The target, a TlpA disulfide reductase family protein from Bacteroidota: MKQIVSTGLLNSKIEDKAHSFTVTDFNMKDIDGKSISTQDFRGKVVFINFWASWCPPCRAEFPSIQKMYEKYKDNQNVEFLTINLDDDVNAGKKFLEKNKYSIPFWVSNGNIPQEIYNGSLPTTVILDKNGKIRLKHTGMADYSKDSFYQQLEKLIKE

The starting design, a 90-residue minibinder: SNLEGLSPEEREEELERREDRRNALKMLDRLREEIIEFARDPRERAERAERRGFKSEEDRRRVERQKAKDARLGRGDMSYYRDILREVLQ

The site centres on a largely nonpolar patch formed by the target's helical residues Pro56, Pro57 and Ala60 and its loop residue Met140. Around it lie Trp54, Leu9 and Leu10, along with charged residues such as Arg59, Glu61 and Asp142. The binder meets this surface with two helices. All the structures and binding effects described here, however plausible, are computed predictions and have not been measured.

## E34V

What happens when E34V puts a valine in the binder's first helix?

The mutant ranks worse than the start. The binder's Glu34 lies against the target's Pro56 and Arg59 and forms a salt bridge with the arginine. Valine has neither the charge nor the reach of glutamate and is less suited to a helix, but the mutant has no reliable pose to show which matters.

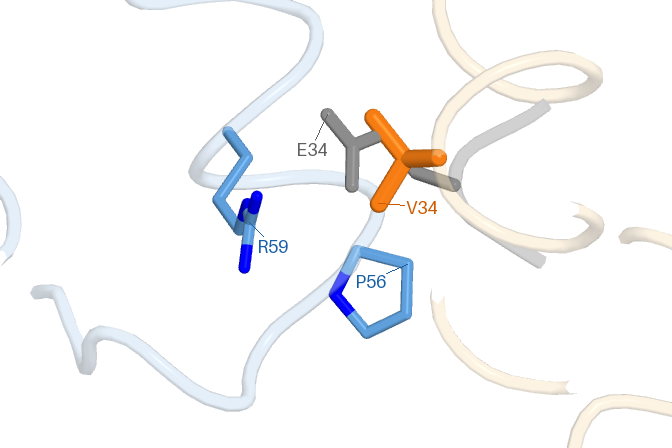
E34V beside the target's Pro56 and Arg59, with the old side chain in gray, the new one in orange and target residues in blue. In every panel, a dashed line is a polar contact in that particular model; the text goes by what most predictions agree on, which may be fewer bonds.

## Y81Q

How does the design fare with Y81Q, in the second helix?

It ranks far worse. The binder's Tyr81 rests on the target's Pro57 and Met140 and hydrogen-bonds to the Met140 backbone. Glutamine can also form hydrogen bonds, so the missing aromatic ring is a likely cause, although the mutant's placement is uncertain.

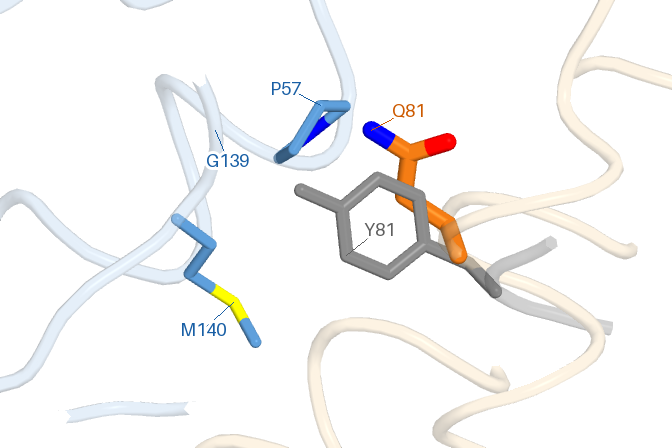
Y81Q with the target's Pro57, Gly139 and Met140.

## L31A

What does shortening a first-helix leucine, through L31A, do?

This mutant also ranks far worse than the start. The binder's Leu31 sits among the target's Pro56, Pro57, Ala60 and Met140, in the middle of the nonpolar patch. No dependable pose emerges with alanine, whose methyl group is probably too small to fill that space.

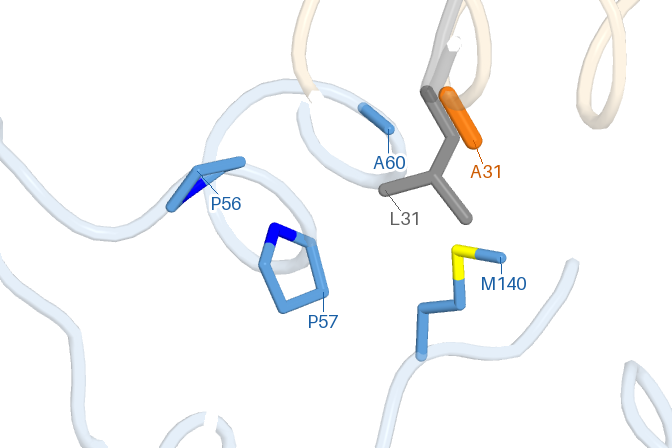
L31A amid the target's Pro56, Pro57, Ala60 and Met140.

## L31S

And if L31S puts serine at that position?

The ranking is again far worse, and the binder cannot be placed with confidence. Serine gives up leucine's bulk and brings a hydroxyl that is costly to bury against the target's prolines and Met140. Both replacements suggest a need for a sizeable hydrophobic side chain, and the start remains the best design so far.

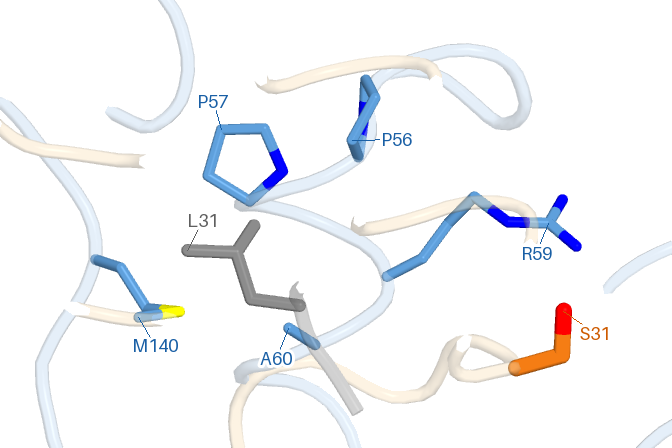
L31S, laid onto the earlier design's pose, near the target's Pro56, Pro57, Ala60 and Met140.

## D77F

What comes of D77F, which exchanges a second-helix aspartate for phenylalanine?

The mutant ranks far better and becomes the best design so far, so Phe77 is carried forward. Asp77 has no lasting contact with the target, whereas Phe77 settles against the target's Trp54, Pro56 and Pro57. Aromatic rings pack well on tryptophan and proline, which probably explains the gain.

The binder also shifts. Its Phe38 reaches the target's Trp54, and its Tyr80 meets Pro57 and hydrogen-bonds to the Met140 backbone. Its Glu16 moves away from the like-charged target Asp146, while its Asp20 and Met78 leave the target's Lys145 and Pro56, respectively.

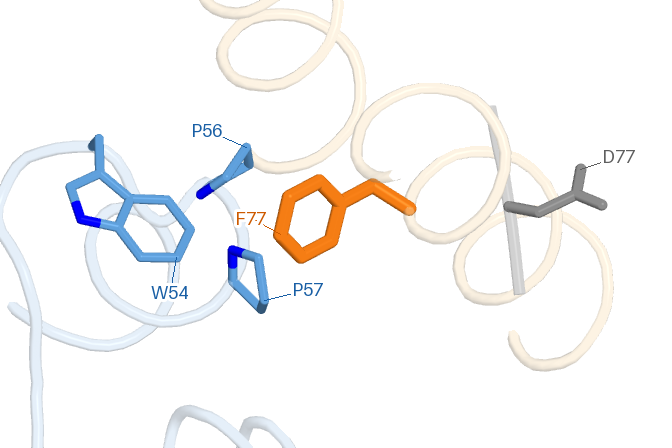
D77F by the target's Trp54, Pro56 and Pro57, with the old binder laid onto the new pose.

## L28V and E87H

How do L28V in the first helix and E87H in the second act together?

They leave the ranking about the same, and neither is kept. Binder residue 28 only grazes the target's Met140 as leucine, and Leu10 and Met140 as valine. The binder's Glu87 touches the target's Thr7, while His87 finds no steady partner. As the pose shifts, binder Tyr80 gains target Val5 and binder Met27 loses target Glu61. Both changed positions appear peripheral here.

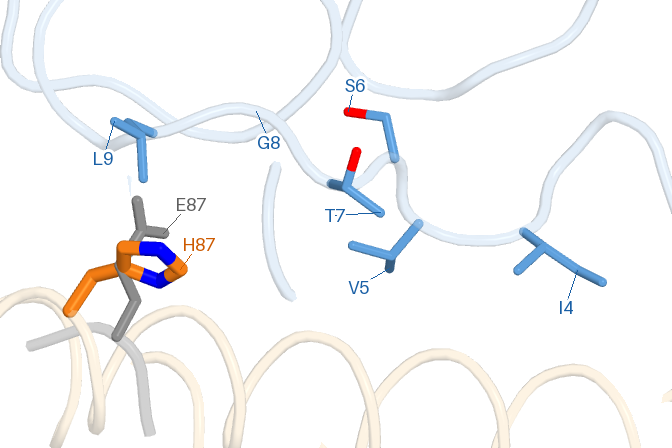
E87H alongside the target's stretch from Ile4 to Leu9.

## E34L

Where does E34L, with leucine for glutamate, rank?

It is roughly level with the best design so far, which keeps Glu34. Leu34 loses the salt bridge but lies against the target's Pro56, Arg59 and Ala60, and the binder's Glu37 pairs with Arg59 instead. The binder's Arg30 leaves the target's Ala60 and Pro63 and nears the positive Arg59. Set beside valine's result in the earlier background, this suggests that reach or helix preference matters more than charge at position 34.

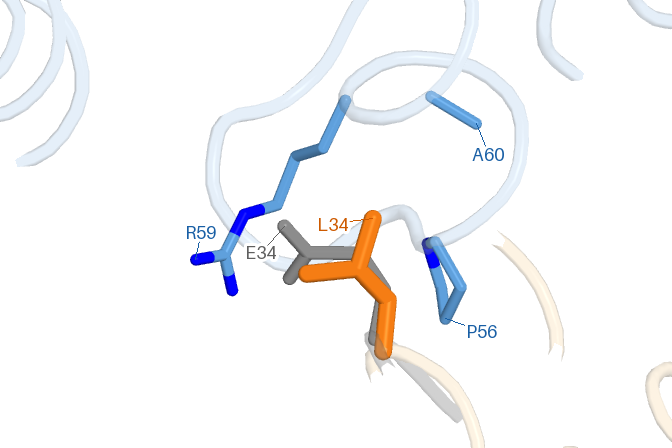
E34L next to the target's Pro56, Arg59 and Ala60.

## F38I and F77V

What if F38I and F77V put a branched side chain in each helix?

The pair ranks far worse. The binder's Ile38 keeps the contacts of Phe38 with the target's Trp54 and Pro56 and adds Arg59. Val77, however, holds only Pro56, giving up Trp54 and Pro57. The contacts point toward position 77, though the two changes are not tested apart.

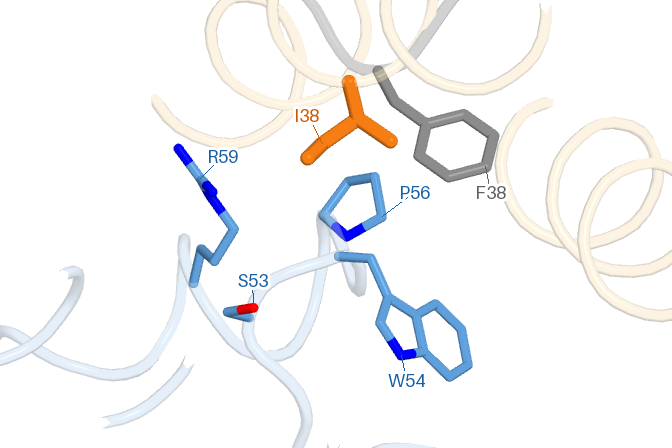
F38I with the target's Ser53, Trp54, Pro56 and Arg59.

## N23Y and R30L

How does the design respond to N23Y and R30L, both in the first helix?

It ranks far worse, with no trustworthy pose. Beforehand, the binder's Asn23 just brushes the target's Asp142, and its Arg30 lies across the target's Ala60 and Pro63. Leucine may be a poor substitute for arginine's long, polar-tipped chain, or tyrosine may crowd the rim of the site. Either change could be responsible.

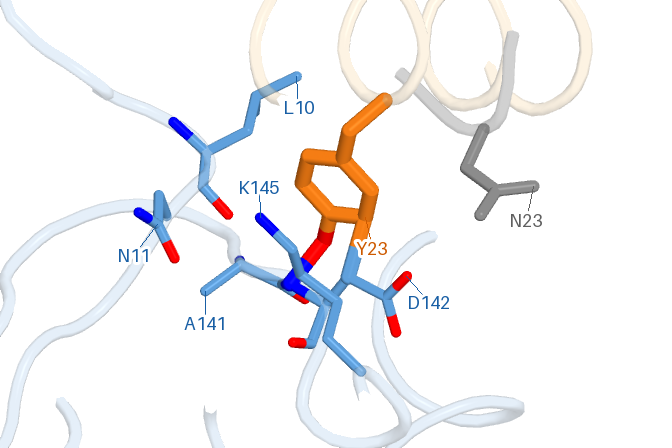
N23Y near the target's Leu10, Asp142 and Lys145.

## M27Y and F38M

What is the effect of M27Y with F38M, along that same helix?

The result ranks far worse than the best design so far. The binder's flexible Met27 fits against the target's Glu61, Met140, Ala141 and Asp142. In a shifted pose, the stiffer Tyr27 retains only Asp142 of these and meets Leu10 and Ser64. Binder Met38 keeps target Pro56 but loses Trp54, so a poorer fit at both positions may contribute.

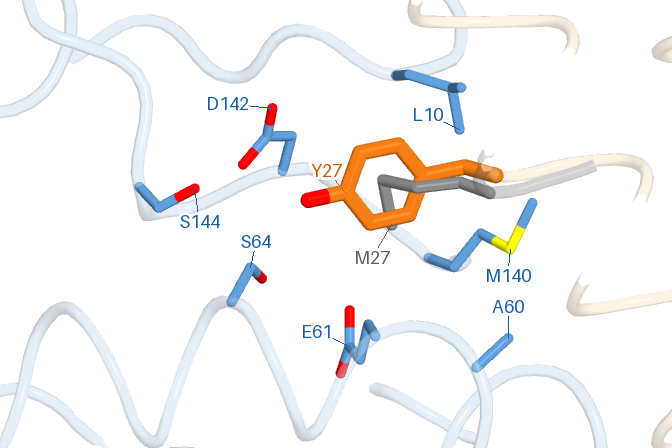
M27Y among the target's Leu10, Glu61, Ser64, Met140 and Asp142.

## I84E

What follows when I84E adds a negative charge to the second helix?

The mutant ranks far worse. The binder's Ile84 leans on the target's Leu9, whereas Glu84 forms a salt bridge with the target's Lys2. The binder moves, with its Tyr81 replacing Tyr80 at the target's Pro57 and Met140 and its Met27 losing target Ala141. The new charge pair apparently does not make up for this rearrangement.

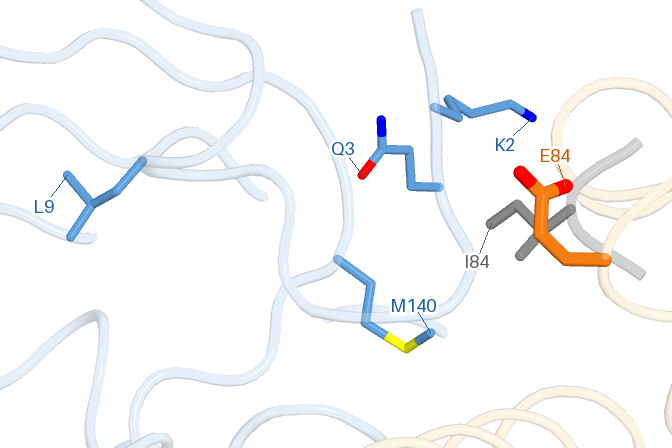
I84E with the target's Lys2, Gln3, Leu9 and Met140.

## L31F and I84D

How about L31F combined with I84D?

Together they rank far worse and leave the pose unresolved. Phenylalanine may be too bulky for the place that binder Leu31 occupies by the target's prolines and Met140. Aspartate, meanwhile, removes the hydrophobic side chain facing the target's Leu9. The loss cannot be assigned to either alone.

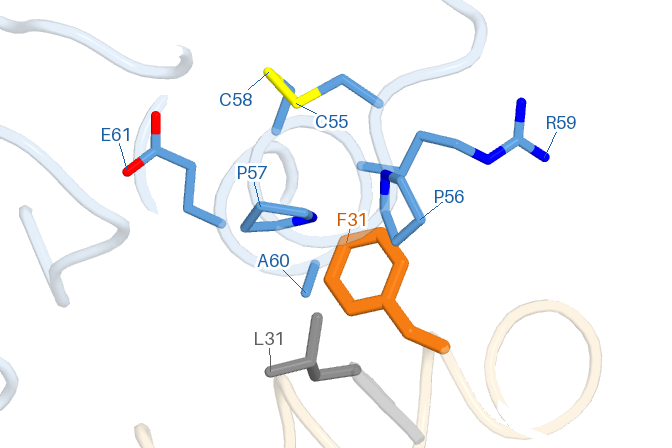
L31F, laid onto the earlier design's pose, beside the target's Cys55 through Glu61.

## P42A and I84E

What happens when P42A, in the first helix, accompanies I84E?

This mutant ranks better and becomes the best design so far, with both changes carried forward. In place of isoleucine's packing on the target's Leu9, Glu84 now hydrogen-bonds to that residue's backbone and to target Ser6. In the altered pose, binder Leu28 meets target Leu9, binder Phe77 and Tyr80 reach target Ile4, and binder Phe38 leaves target Trp54.

Since I84E alone ranks far worse, P42A makes the difference in this setting. Contacts do not explain how, as neither Pro42 nor Ala42 steadily touches the target. Removing proline's backbone constraint may let the helices settle differently.

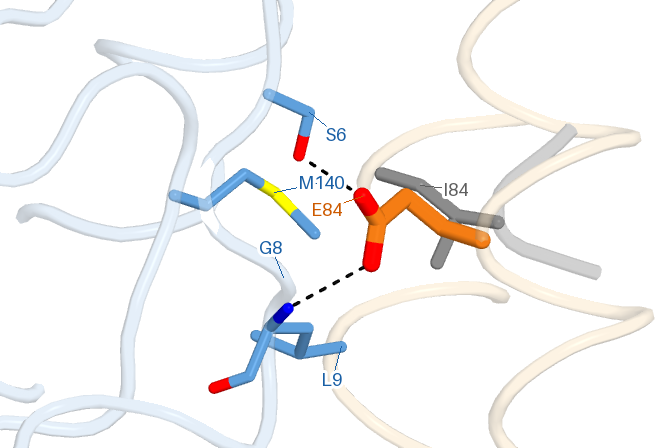
I84E with the target's Ser6, Gly8, Leu9 and Met140.

## L73R

What does L73R, in the second helix, do to the ranking?

It makes little difference, and Leu73 stays. The leucine touches the target's Met1, while arginine lies against Trp54, a common partner for a positive side chain. The binder's Phe77 and Tyr80 lose the target's Ile4, and Tyr80 also loses Ser6, so gains and losses may cancel.

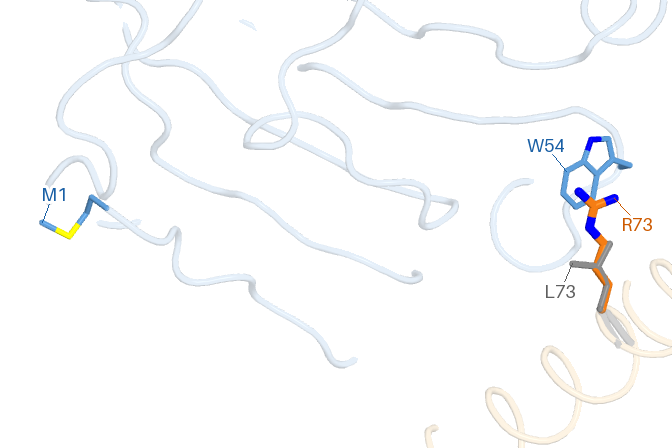
L73R near the target's Met1 and Trp54.

## L28F and L31M

How do L28F and L31M compare with the first-helix leucines they replace?

They rank worse. Binder residue 28 trades the target's Leu9 for Leu10 and Met140, while Met31 keeps Pro57 and Met140 but loses Pro56. The binder's Arg30 gains a hydrogen bond to target Tyr101, but its Met27, Tyr80 and Glu84 part from the target's Leu9, Pro57 and Ser6, respectively. Looser packing on the prolines is a plausible cause, arising from either change or both.

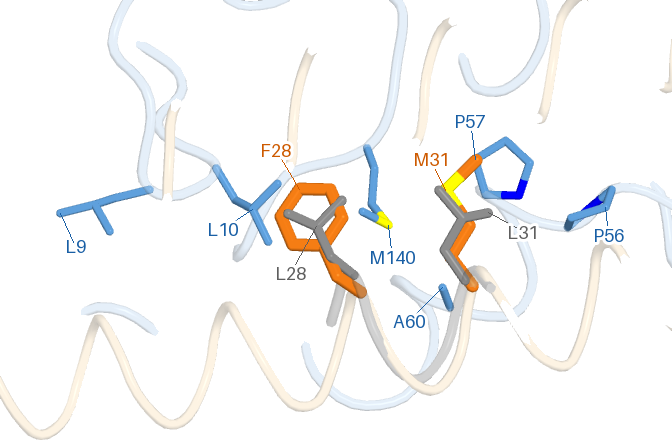
L31M and L28F with the target's Leu9, Leu10, Pro56, Pro57 and Met140.

## F77P

Where does F77P leave the design?

It ranks worse, so Phe77 is retained. Pro77 still touches the target's Pro56 and Pro57 but misses Ile4 and Trp54, and proline may also strain the second helix. The binder's Tyr80 loses target Ile4 and Ser6, and its Glu84 loses the Ser6 hydrogen bond. Binder Phe38 and Leu73 move onto Trp54, and binder Lys69 forms a salt bridge with target Asp87, apparently without compensating.

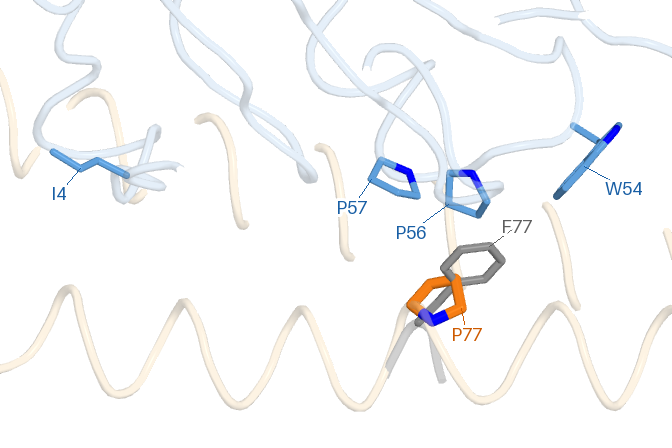
F77P beside the target's Ile4, Trp54, Pro56 and Pro57.

## What the predictions favor

The best design overall carries D77F, P42A and I84E and ranks far better than the start: SNLEGLSPEEREEELERREDRRNALKMLDRLREEIIEFARDARERAERAERRGFKSEEDRRRVERQKAKDARLGRGFMSYYRDELREVLQ

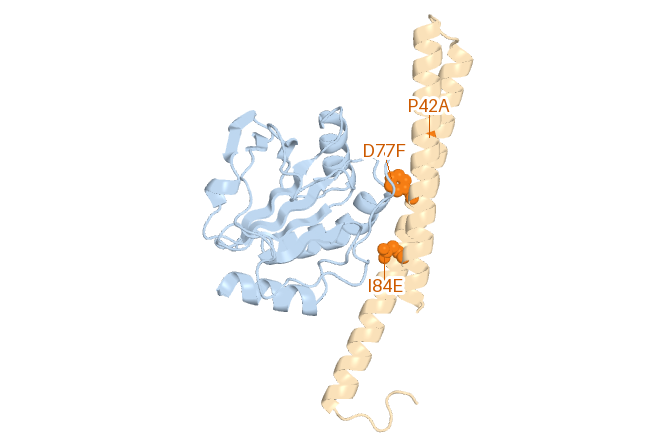
The final complex, with the target in pale blue, the binder in pale orange and side chains that differ from the start as orange spheres.

The predictions favor close hydrophobic cover of the target's Pro56, Pro57 and Met140. On the binder, that means leucine at 31, an aromatic ring at 77 that also reaches the target's Trp54, and a tyrosine that hydrogen-bonds to the Met140 backbone, a role held by Tyr81 at the start and Tyr80 at the end. The binder's flexible Met27, long Arg30 and aromatic Phe38 surround this core, though they are changed only in pairs.

At the edges, binder position 34 accepts glutamate or leucine, and positions 73 and 87 appear tolerant. Glutamate at 84 is favored only alongside Ala42, where it is modelled bonding to the target's Ser6 and Leu9 backbone.

The predictions argue against small side chains at 31, valine at 34, and removal of either the ring at 77 or the tyrosine facing the target's Met140. They also disfavor giving up established packing in exchange for a salt bridge at the rim.